# Designing a minibinder for the DNA polymerase III chi subunit

Target sequence: MKISFYVLSESKAQDFLGFICQLTQTALNKSAQSLLILIEDETLLANLDTALWSQDSTSFIPHQCLSDNDNKSTDDRGTDDRGNDDSNIATHKLLAPVLLGNHMPADFNGIVLNTTTRPVNDFMAATNNSKPSRVLELIRPDATSTQEGRNKYKAYQQLGYELTHFKV

Starting binder sequence: SELEENWEEFAKLKDEFIELVKKYEEYAIALEMWRIIRDIRRLKREALESEGEDREEKEQEVLEKLIEYKEKLREVIRRLRSQ

Backbone model:
């Protein structure tokens, strides 16, 4: 698994949402793979959701916020769901190419942008058959983010992952 | 320029489209619309890198494609509302 660490300058860190939106746009342009943005901070989630939809008057970045319990209904209660909600349960609808959430969906094999404080392996253990093709880590210049980055780097290094870093 | 763009109307159509996309989980349509506006933005960037008559031709093409995009937004909104 490839892990790319983006070491943000002070100016990029001041526009953290903008940098994430730019990475998201780049991922959509360069890859047919889905992008998962892992977020545990509810304020960051709300602000990024808004920023992705509100790029300018004509443009947006399509994405879907994952729900905590995206379980399909069982058949024992199908009477009320058949009338109104059959189209809502229809499986022909595909997941959005960009996903925001605090968990990894089953069978995820795309790109992960990790905004959390923990290695992505913590999120892979809760899913079946999930193995991201690439992980993007964001390192801000503050002491807390830098220390979290070192901890992740060490964890990934001990797992034998391919590590690179970019100053931005 | 006169009536060059009604950005307020564009913003209203976009907001309505996004609301309907979220409501009906129509993210495949949203990706299609994103591809259209992405390509228009690329053409606009190419126009800015051009000069003279070539630039003017590309700027006119951008305007035409924005008009088509706006009409497509209206069409998709009507279709989704009729669900």
């Amino acid at each position: 698994m490839k892990i790319s660490f983006y070491v943000l300058s002070e100016s990029k860190a001041q526009d953290f949402l903008g940098f994430i939106c730019q990475l998201t746009q780049t991922a959509l342009n360069k890859s047919a793979q889905s992008l998962l943005i892992l977020i545990e901070d509810e304020t960051l989630l709300a602000n990024l959701d808004t920023a992705l939809w509100s790029q300018d008057s004509t443009s947006f970045i399509p994405h879907q916020c994952l729900s905590d319990n995206d379980n399909k209904s069982t058949d024992d209660r199908g009477t009320d769901d058949r009338g109104n909600d059959d189209s809502n349960i229809a499986t022909h609808k595909l997941l959005a190419p960009v996903l925001l959430g605090n968990h990894m969906p089953a069978d995820f094999n795309g790109i992960v942008l990790n905004t959390t404080t923990r290695p992505v392996n913590d999120f892979m253990a809760a899913t079946n058959n999930s193995k991201p093709s690439r992980v993007l880590e964001l390192i801000r210049p503050d002491a807390t983010s830098t220390q979290e980055g070192r901890n992740k780097y060490k964890a990934y290094q001990q797992l034998g992952y391919e590590l690179t870093h970019f100053k931005v | 320029s006169e009536l060059e763009e009604n950005w307020e109307e564009f913003a209203k159509l976009k907001d309505e489209f996004i609301e309907l996309v979220k409501k009906y989980e129509e993210y495949a349509i949203a990706l299609e619309m994103w591809r259209i506006i992405r390509d228009i933005r690329r053409l606009k960037r190419e126009a800015l890198e051009s000069e003279g008559e070539d630039r003017e031709e590309k700027e006119q093409e951008v305007l035409e494609k924005l008009i088509e995009y706006k009409e497509k937004l209206r069409e998709v909104i009507r279709r989704l509302r009729s669900q």

All structures and binding effects described here come from computation, not measurement.

## Mutant 1: F17Y

Q: What does F17Y, in the binder's first helix, do to the starting design?

A: Predicted binding is much weaker. Tyr17 rests against target Phe60 as Phe17 does, but binder Met33 and Trp34 lose touch with that ring while Ile18 and Ala30 reach it. Trp34 also loses its hydrogen bond to target Gln25. The added hydroxyl may unsettle this hydrophobic cluster.

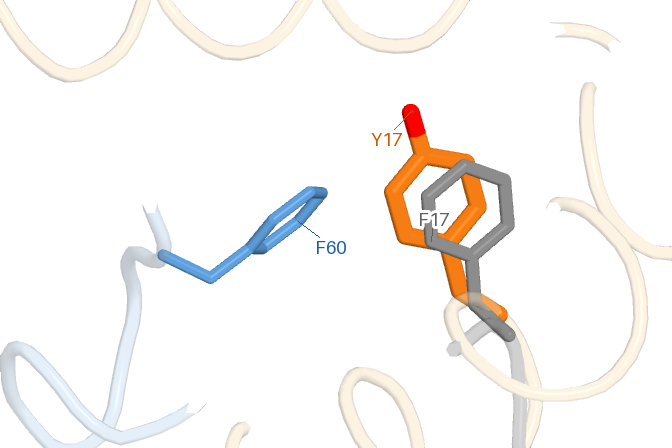
F17Y beside target Phe60, with the old side chain gray, the new one orange and target residues blue. Here and below, any dashes link polar atoms that lie close in one sampled model; the text counts only contacts that most of the models share.

## Mutant 2: I37L

Q: How does the binder respond to I37L in helix 2?

A: This mutation is predicted to improve binding. Ile37 lies against target Thr58 and Ser59, whereas Leu37 meets Phe60. Binder Arg41 gains hydrogen bonds to Thr58, although Trp7 and Lys14 give up some contacts. Leucine's branch, farther from the backbone, probably suits the aromatic ring better. This mutant becomes the parent sequence, the best design so far and the basis for comparison.

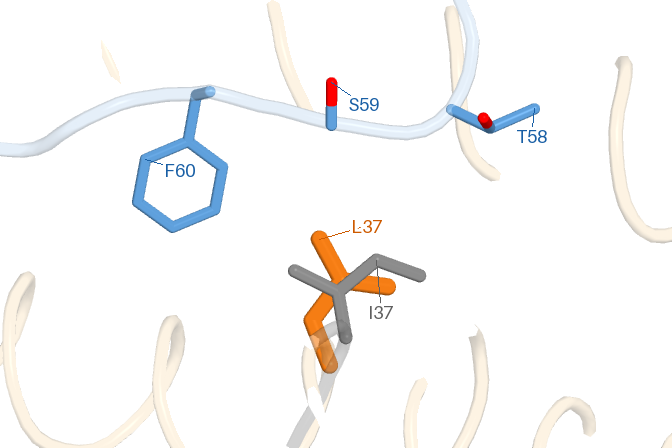
I37L with target Thr58, Ser59 and Phe60.

## Mutant 3: F10I and K22Y

Q: What happens when helix 1 receives both F10I and K22Y?

A: The pair is predicted to impair binding severely. Binder Phe10 covers target Thr58 and Lys22 lies along Trp53, but their replacements only graze these residues, with Tyr22 also brushing Asp49. Binder Leu37 loses its contact with Phe60 too. Looser packing is a plausible cause, though neither mutation can be singled out.

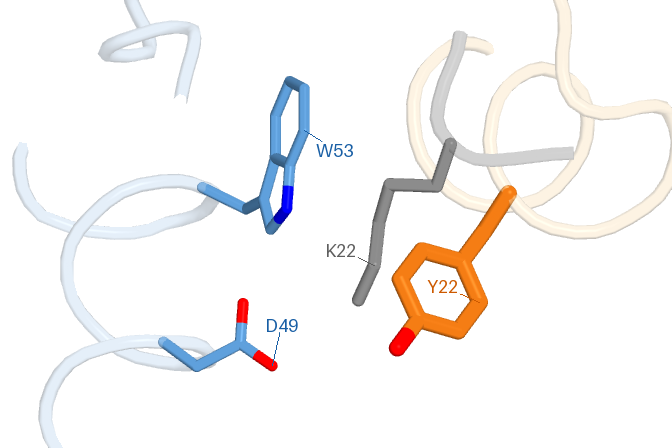
K22Y near target Asp49 and Trp53.

## Mutant 4: F17Y and R38K

Q: How does F17Y fare alongside R38K in helix 2?

A: Predicted binding is far weaker. Binder Tyr17 sits more firmly against target Phe60 than Phe17 does in the parent sequence, and position 38 only skims target Asn29 with either side chain. These contacts do not explain the loss. The earlier result with F17Y alone makes tyrosine the likelier culprit, perhaps because its hydroxyl is costly to bury.

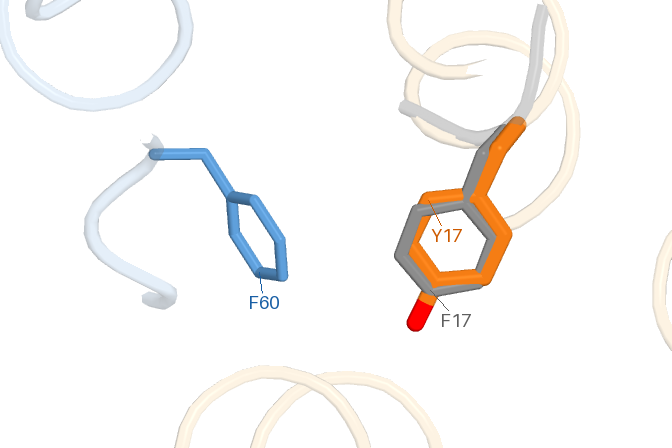
F17Y next to target Phe60.

## Mutant 5: F10Y, L37F and R38I

Q: What is the combined effect of F10Y, L37F and R38I?

A: Predicted binding is much weaker, and the binder cannot be placed reliably on the target. In the parent sequence, Phe10 meets target Thr58, Leu37 meets Phe60 and Arg38 lightly touches Asn29. Larger groups at binder positions 10 and 37 might crowd the target loop, but there are no trustworthy new contacts to test that idea.

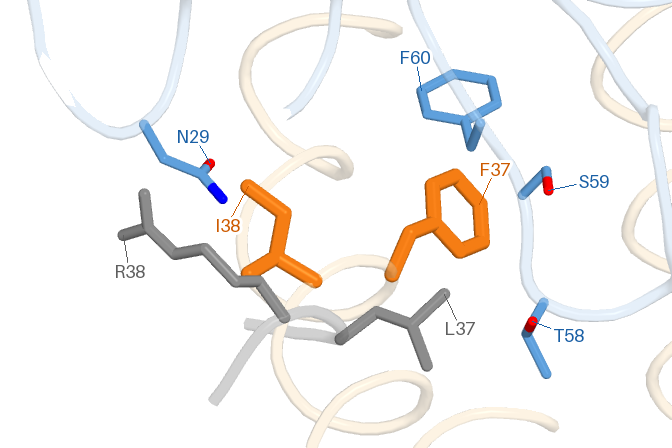
L37F and R38I with target Asn29, Thr58, Ser59 and Phe60.

## Mutant 6: W34M, L37N and R41N

Q: What follows from placing W34M, L37N and R41N along helix 2?

A: Together they are predicted to impair binding greatly. Binder Met34 keeps most of tryptophan's partners but exchanges target Asn29 for Ile61. Asn37 trades the Phe60 contact for a hydrogen bond to the Thr58 backbone. Short, neutral Asn41 loses arginine's salt bridge to target Asp56 and its hydrogen bonds to Thr58. Lost charge pairing and lost hydrophobic contact could both contribute.

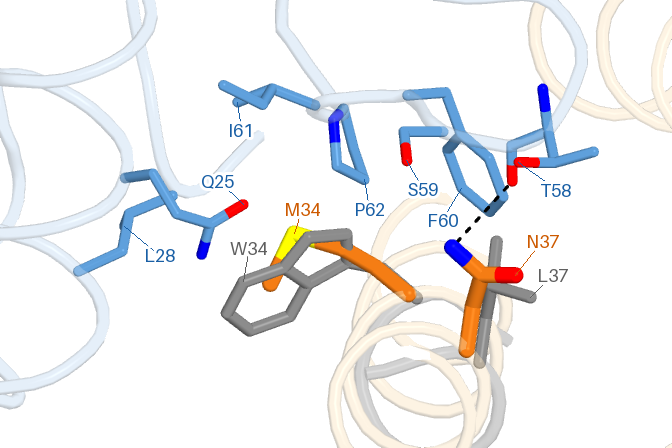
W34M and L37N with target Gln25, Leu28, Thr58, Ser59, Phe60, Ile61 and Pro62.

## Mutant 7: W34A, L37I and R41K

Q: What do W34A, L37I and R41K do at those same positions?

A: They leave predicted binding far weaker than for the parent sequence. Binder Ala34 still touches target Phe60 and Pro62 but cannot reach Leu28 or Asn29, and Ile37 shifts from Phe60 to Thr58. Lys41 preserves the Asp56 salt bridge and hydrogen bonds to Thr58 and Ser59. The reduced packing at 34 and 37 therefore seems the more likely cause.

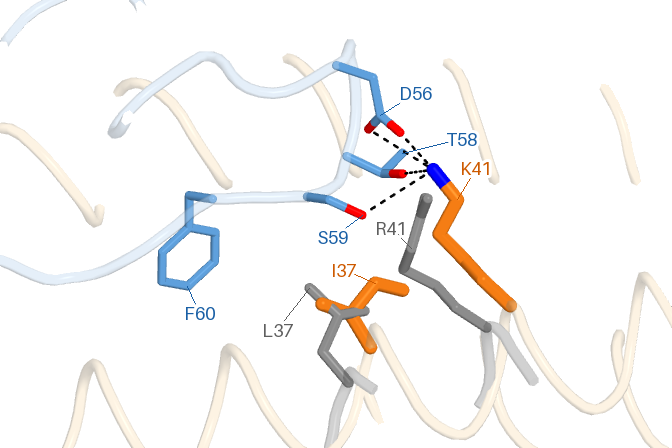
R41K and L37I with target Asp56, Thr58, Ser59 and Phe60.

## Mutant 8: A30W

Q: How does A30W, a large side chain in place of a small one on helix 2, affect the design?

A: It is predicted to impair binding sharply. Binder Ala30 makes only glancing contact with target Phe60 and Pro62. Trp30 reaches Trp53, Pro62, His63 and Gln64, and binder Leu31 picks up target Leu95. The wider contact does not account for the outcome, although the bulky ring may fit only with strain.

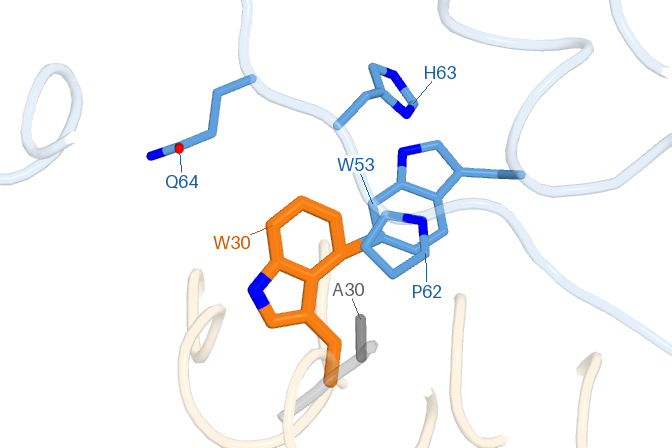
A30W among target Trp53, Pro62, His63 and Gln64.

## Mutant 9: A11I, L20G and E25G

Q: What comes of A11I and L20G in helix 1, with E25G in the following loop?

A: Predicted binding is stronger. Binder Ile11 extends alanine's contact with target Ser57 to include Thr58, and Lys14 gains a hydrogen bond to the Ser57 backbone. Position 20 has no lasting target contact before or after, while Gly25 drops glutamate's faint contact with target Gln64. Better coverage by Ile11 is a reasonable explanation, but its effect is not isolated. All three mutations enter the parent sequence.

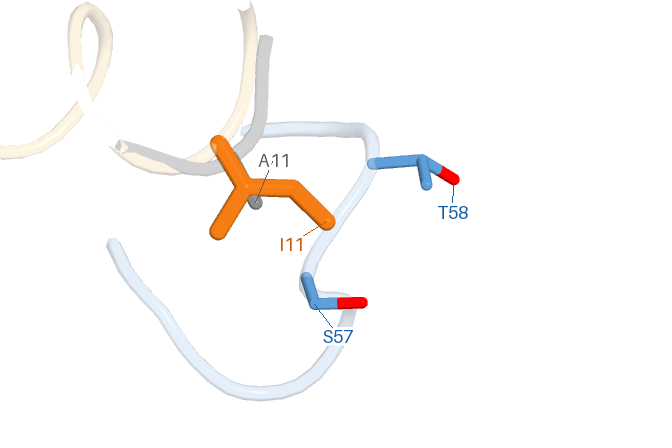
A11I beside target Ser57 and Thr58.

## Mutant 10: I11K and W34A

Q: How does the updated binder handle I11K together with W34A?

A: Binding is predicted to be weaker. Binder Lys11 keeps target Ser57 but loses Thr58, and Ala34 gives up tryptophan's contacts with target Gln25, Leu28 and Asn29. New contacts from binder Tyr27 to Trp53 and Leu37 to Ser59 apparently do not compensate. Both mutations uncover target surface, so either could be responsible.

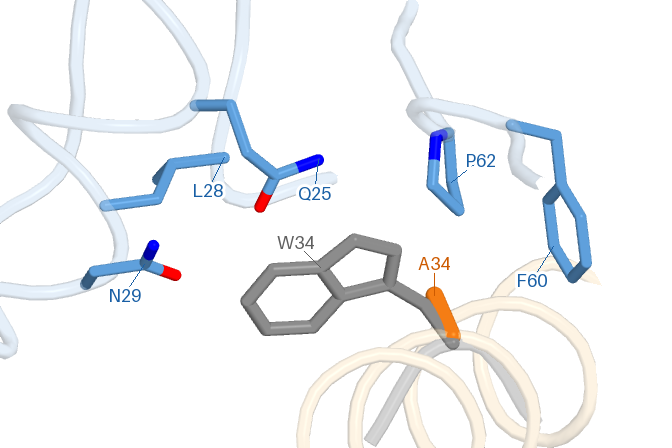
W34A with target Gln25, Leu28, Asn29, Phe60 and Pro62.

## Mutant 11: K14G and Y69M

Q: What is the result of K14G in helix 1 plus Y69M in helix 3?

A: The combination is predicted to impair binding heavily, and no dependable arrangement of the complex emerges. In the parent sequence, Lys14 hydrogen bonds to the target backbone at Trp53, Asp56, Ser57 and Ser59, whereas Tyr69 just brushes Phe60. Glycine has no side chain to make those bonds and can destabilize a helix, so K14G is the main suspect, though it is not tested alone.

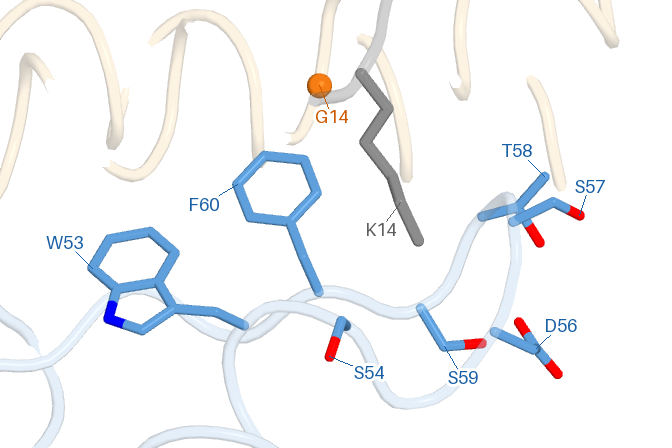
K14G with target Trp53, Ser54 and the loop from Asp56 to Phe60.

## Mutant 12: L31Y and R41K

Q: What changes when helix 2 carries L31Y and R41K?

A: The mutant has stronger predicted binding. Binder Leu31 touches target Pro97, while Tyr31 adds Leu28, Pro62 and a hydrogen bond to the Val98 backbone. Lys41 retains the Asp56 salt bridge and a hydrogen bond to Thr58, but sheds arginine's other contacts, and binder Tyr27 loses target Ala96. Tyrosine's ring and hydroxyl plausibly supply the gain, although the mutations are not separated. Both join the parent sequence.

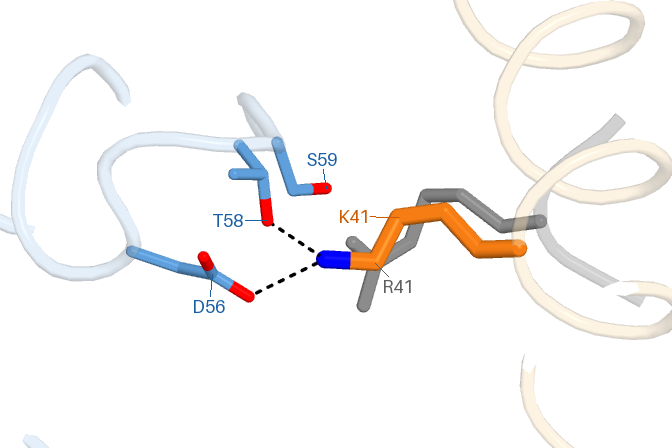
R41K with target Asp56, Thr58 and Ser59.

## Mutant 13: I11L, K14E and Y69F

Q: Where do I11L, K14E and Y69F take the design?

A: Predicted binding becomes far weaker, with the binder's position left uncertain. In the parent sequence, Ile11 covers target Ser57 and Thr58, Lys14 bonds to the surrounding backbone, and Tyr69 grazes Phe60. Two mutations are conservative, but K14E reverses a charge. Glutamate cannot donate hydrogen bonds to backbone carbonyls as lysine can, which may explain the result.

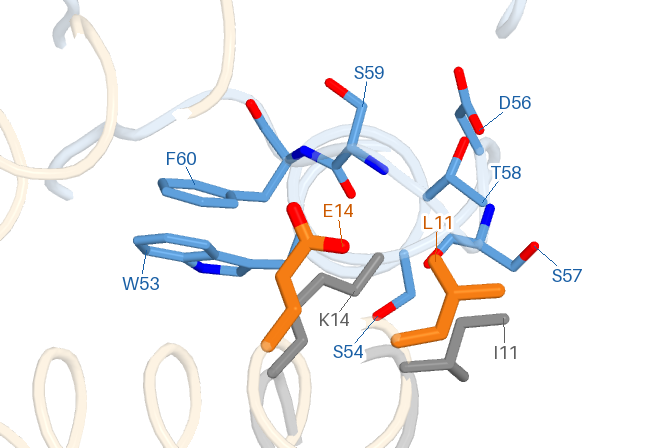
K14E and I11L, with the mutant laid onto the earlier design's pose, beside target Trp53, Ser54 and Asp56 through Phe60.

## Mutant 14: K22F

Q: What does K22F do on its own in helix 1?

A: It is predicted to impair binding substantially. In the parent sequence, Lys22 lies along target Trp53 and forms a salt bridge with Asp49. Phe22 keeps the Trp53 contact but cannot pair with the acid. Binder Tyr27 also loses target Gln64, while Ile18, Tyr31 and Trp34 gain contacts. As with tyrosine earlier, an aromatic ring seems a poor substitute for a flexible, charged chain here.

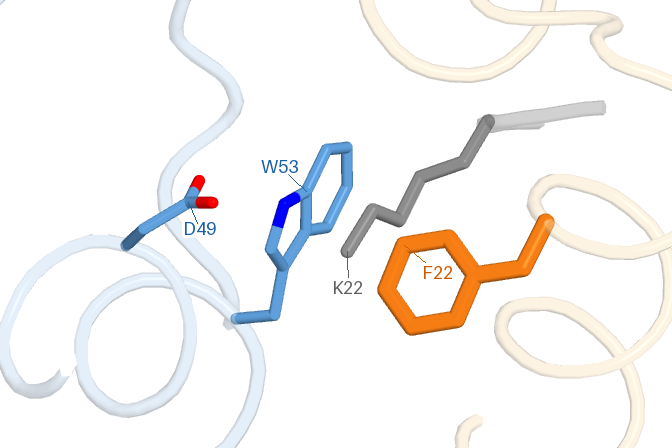
K22F beside target Asp49 and Trp53.

## Mutant 15: K41E

Q: How does reversing a helix 2 charge with K41E play out?

A: Predicted binding is weaker. Binder Lys41 pairs with target Asp56 and hydrogen bonds to Thr58, whereas Glu41 makes only faint contact with Thr58 and Ser59. Losing those bonds and placing one acid near another probably accounts for the decline. The parent sequence keeps Lys41.

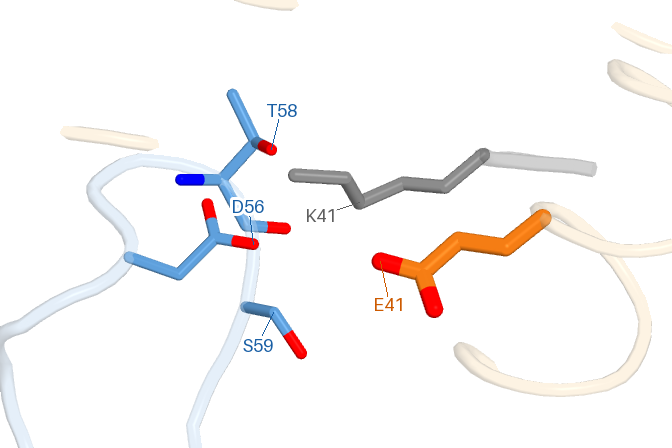
K41E with target Asp56, Thr58 and Ser59.

## The resulting design

The best design is mutant 12, which carries A11I, L20G, E25G, L31Y, I37L and R41K. Its predicted binding is much stronger than that of the starting design, and its interface is modelled with confidence.

Final binder sequence: SELEENWEEFIKLKDEFIEGVKKYGEYAIAYEMWRILRDIKRLKREALESEGEDREEKEQEVLEKLIEYKEKLREVIRRLRSQ

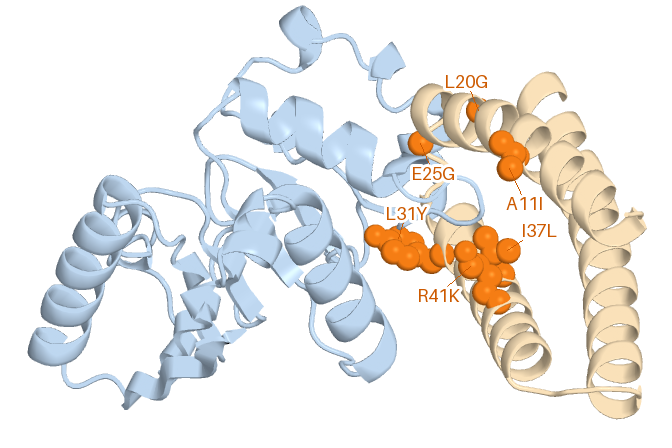
The final complex, with the target pale blue, the binder pale orange and side chains that differ from the start as orange spheres.

## What this target wants from a binder

The predictions favor a binder that surrounds the target loop from Asp56 to Phe60 with both polar and hydrophobic groups. Binder Lys14 bonds to that loop's backbone, and a positive side chain at 41 pairs with Asp56. Nearby, Lys22 suits target Asp49 and Trp53. Binder Trp7, Phe10 and Ile11 cover Thr58, while Phe17 and Leu37 give Phe60 nonpolar partners.

Farther out, the predictions favor large aromatic residues on helix 2: Trp34 spanning target Gln25, Leu28, Asn29, Phe60 and Pro62, and Tyr31 touching Pro97 while bonding to the Val98 backbone. Binder Ile18 and Tyr27 also meet Trp53, but neither is varied.

The clearest changes to avoid, each predicted to impair binding alone, are tyrosine at binder position 17, tryptophan at 30, phenylalanine at 22 and glutamate at 41. Replacing Lys14, Phe10 or Trp34 also looks unfavorable, though that evidence comes only from combined mutations.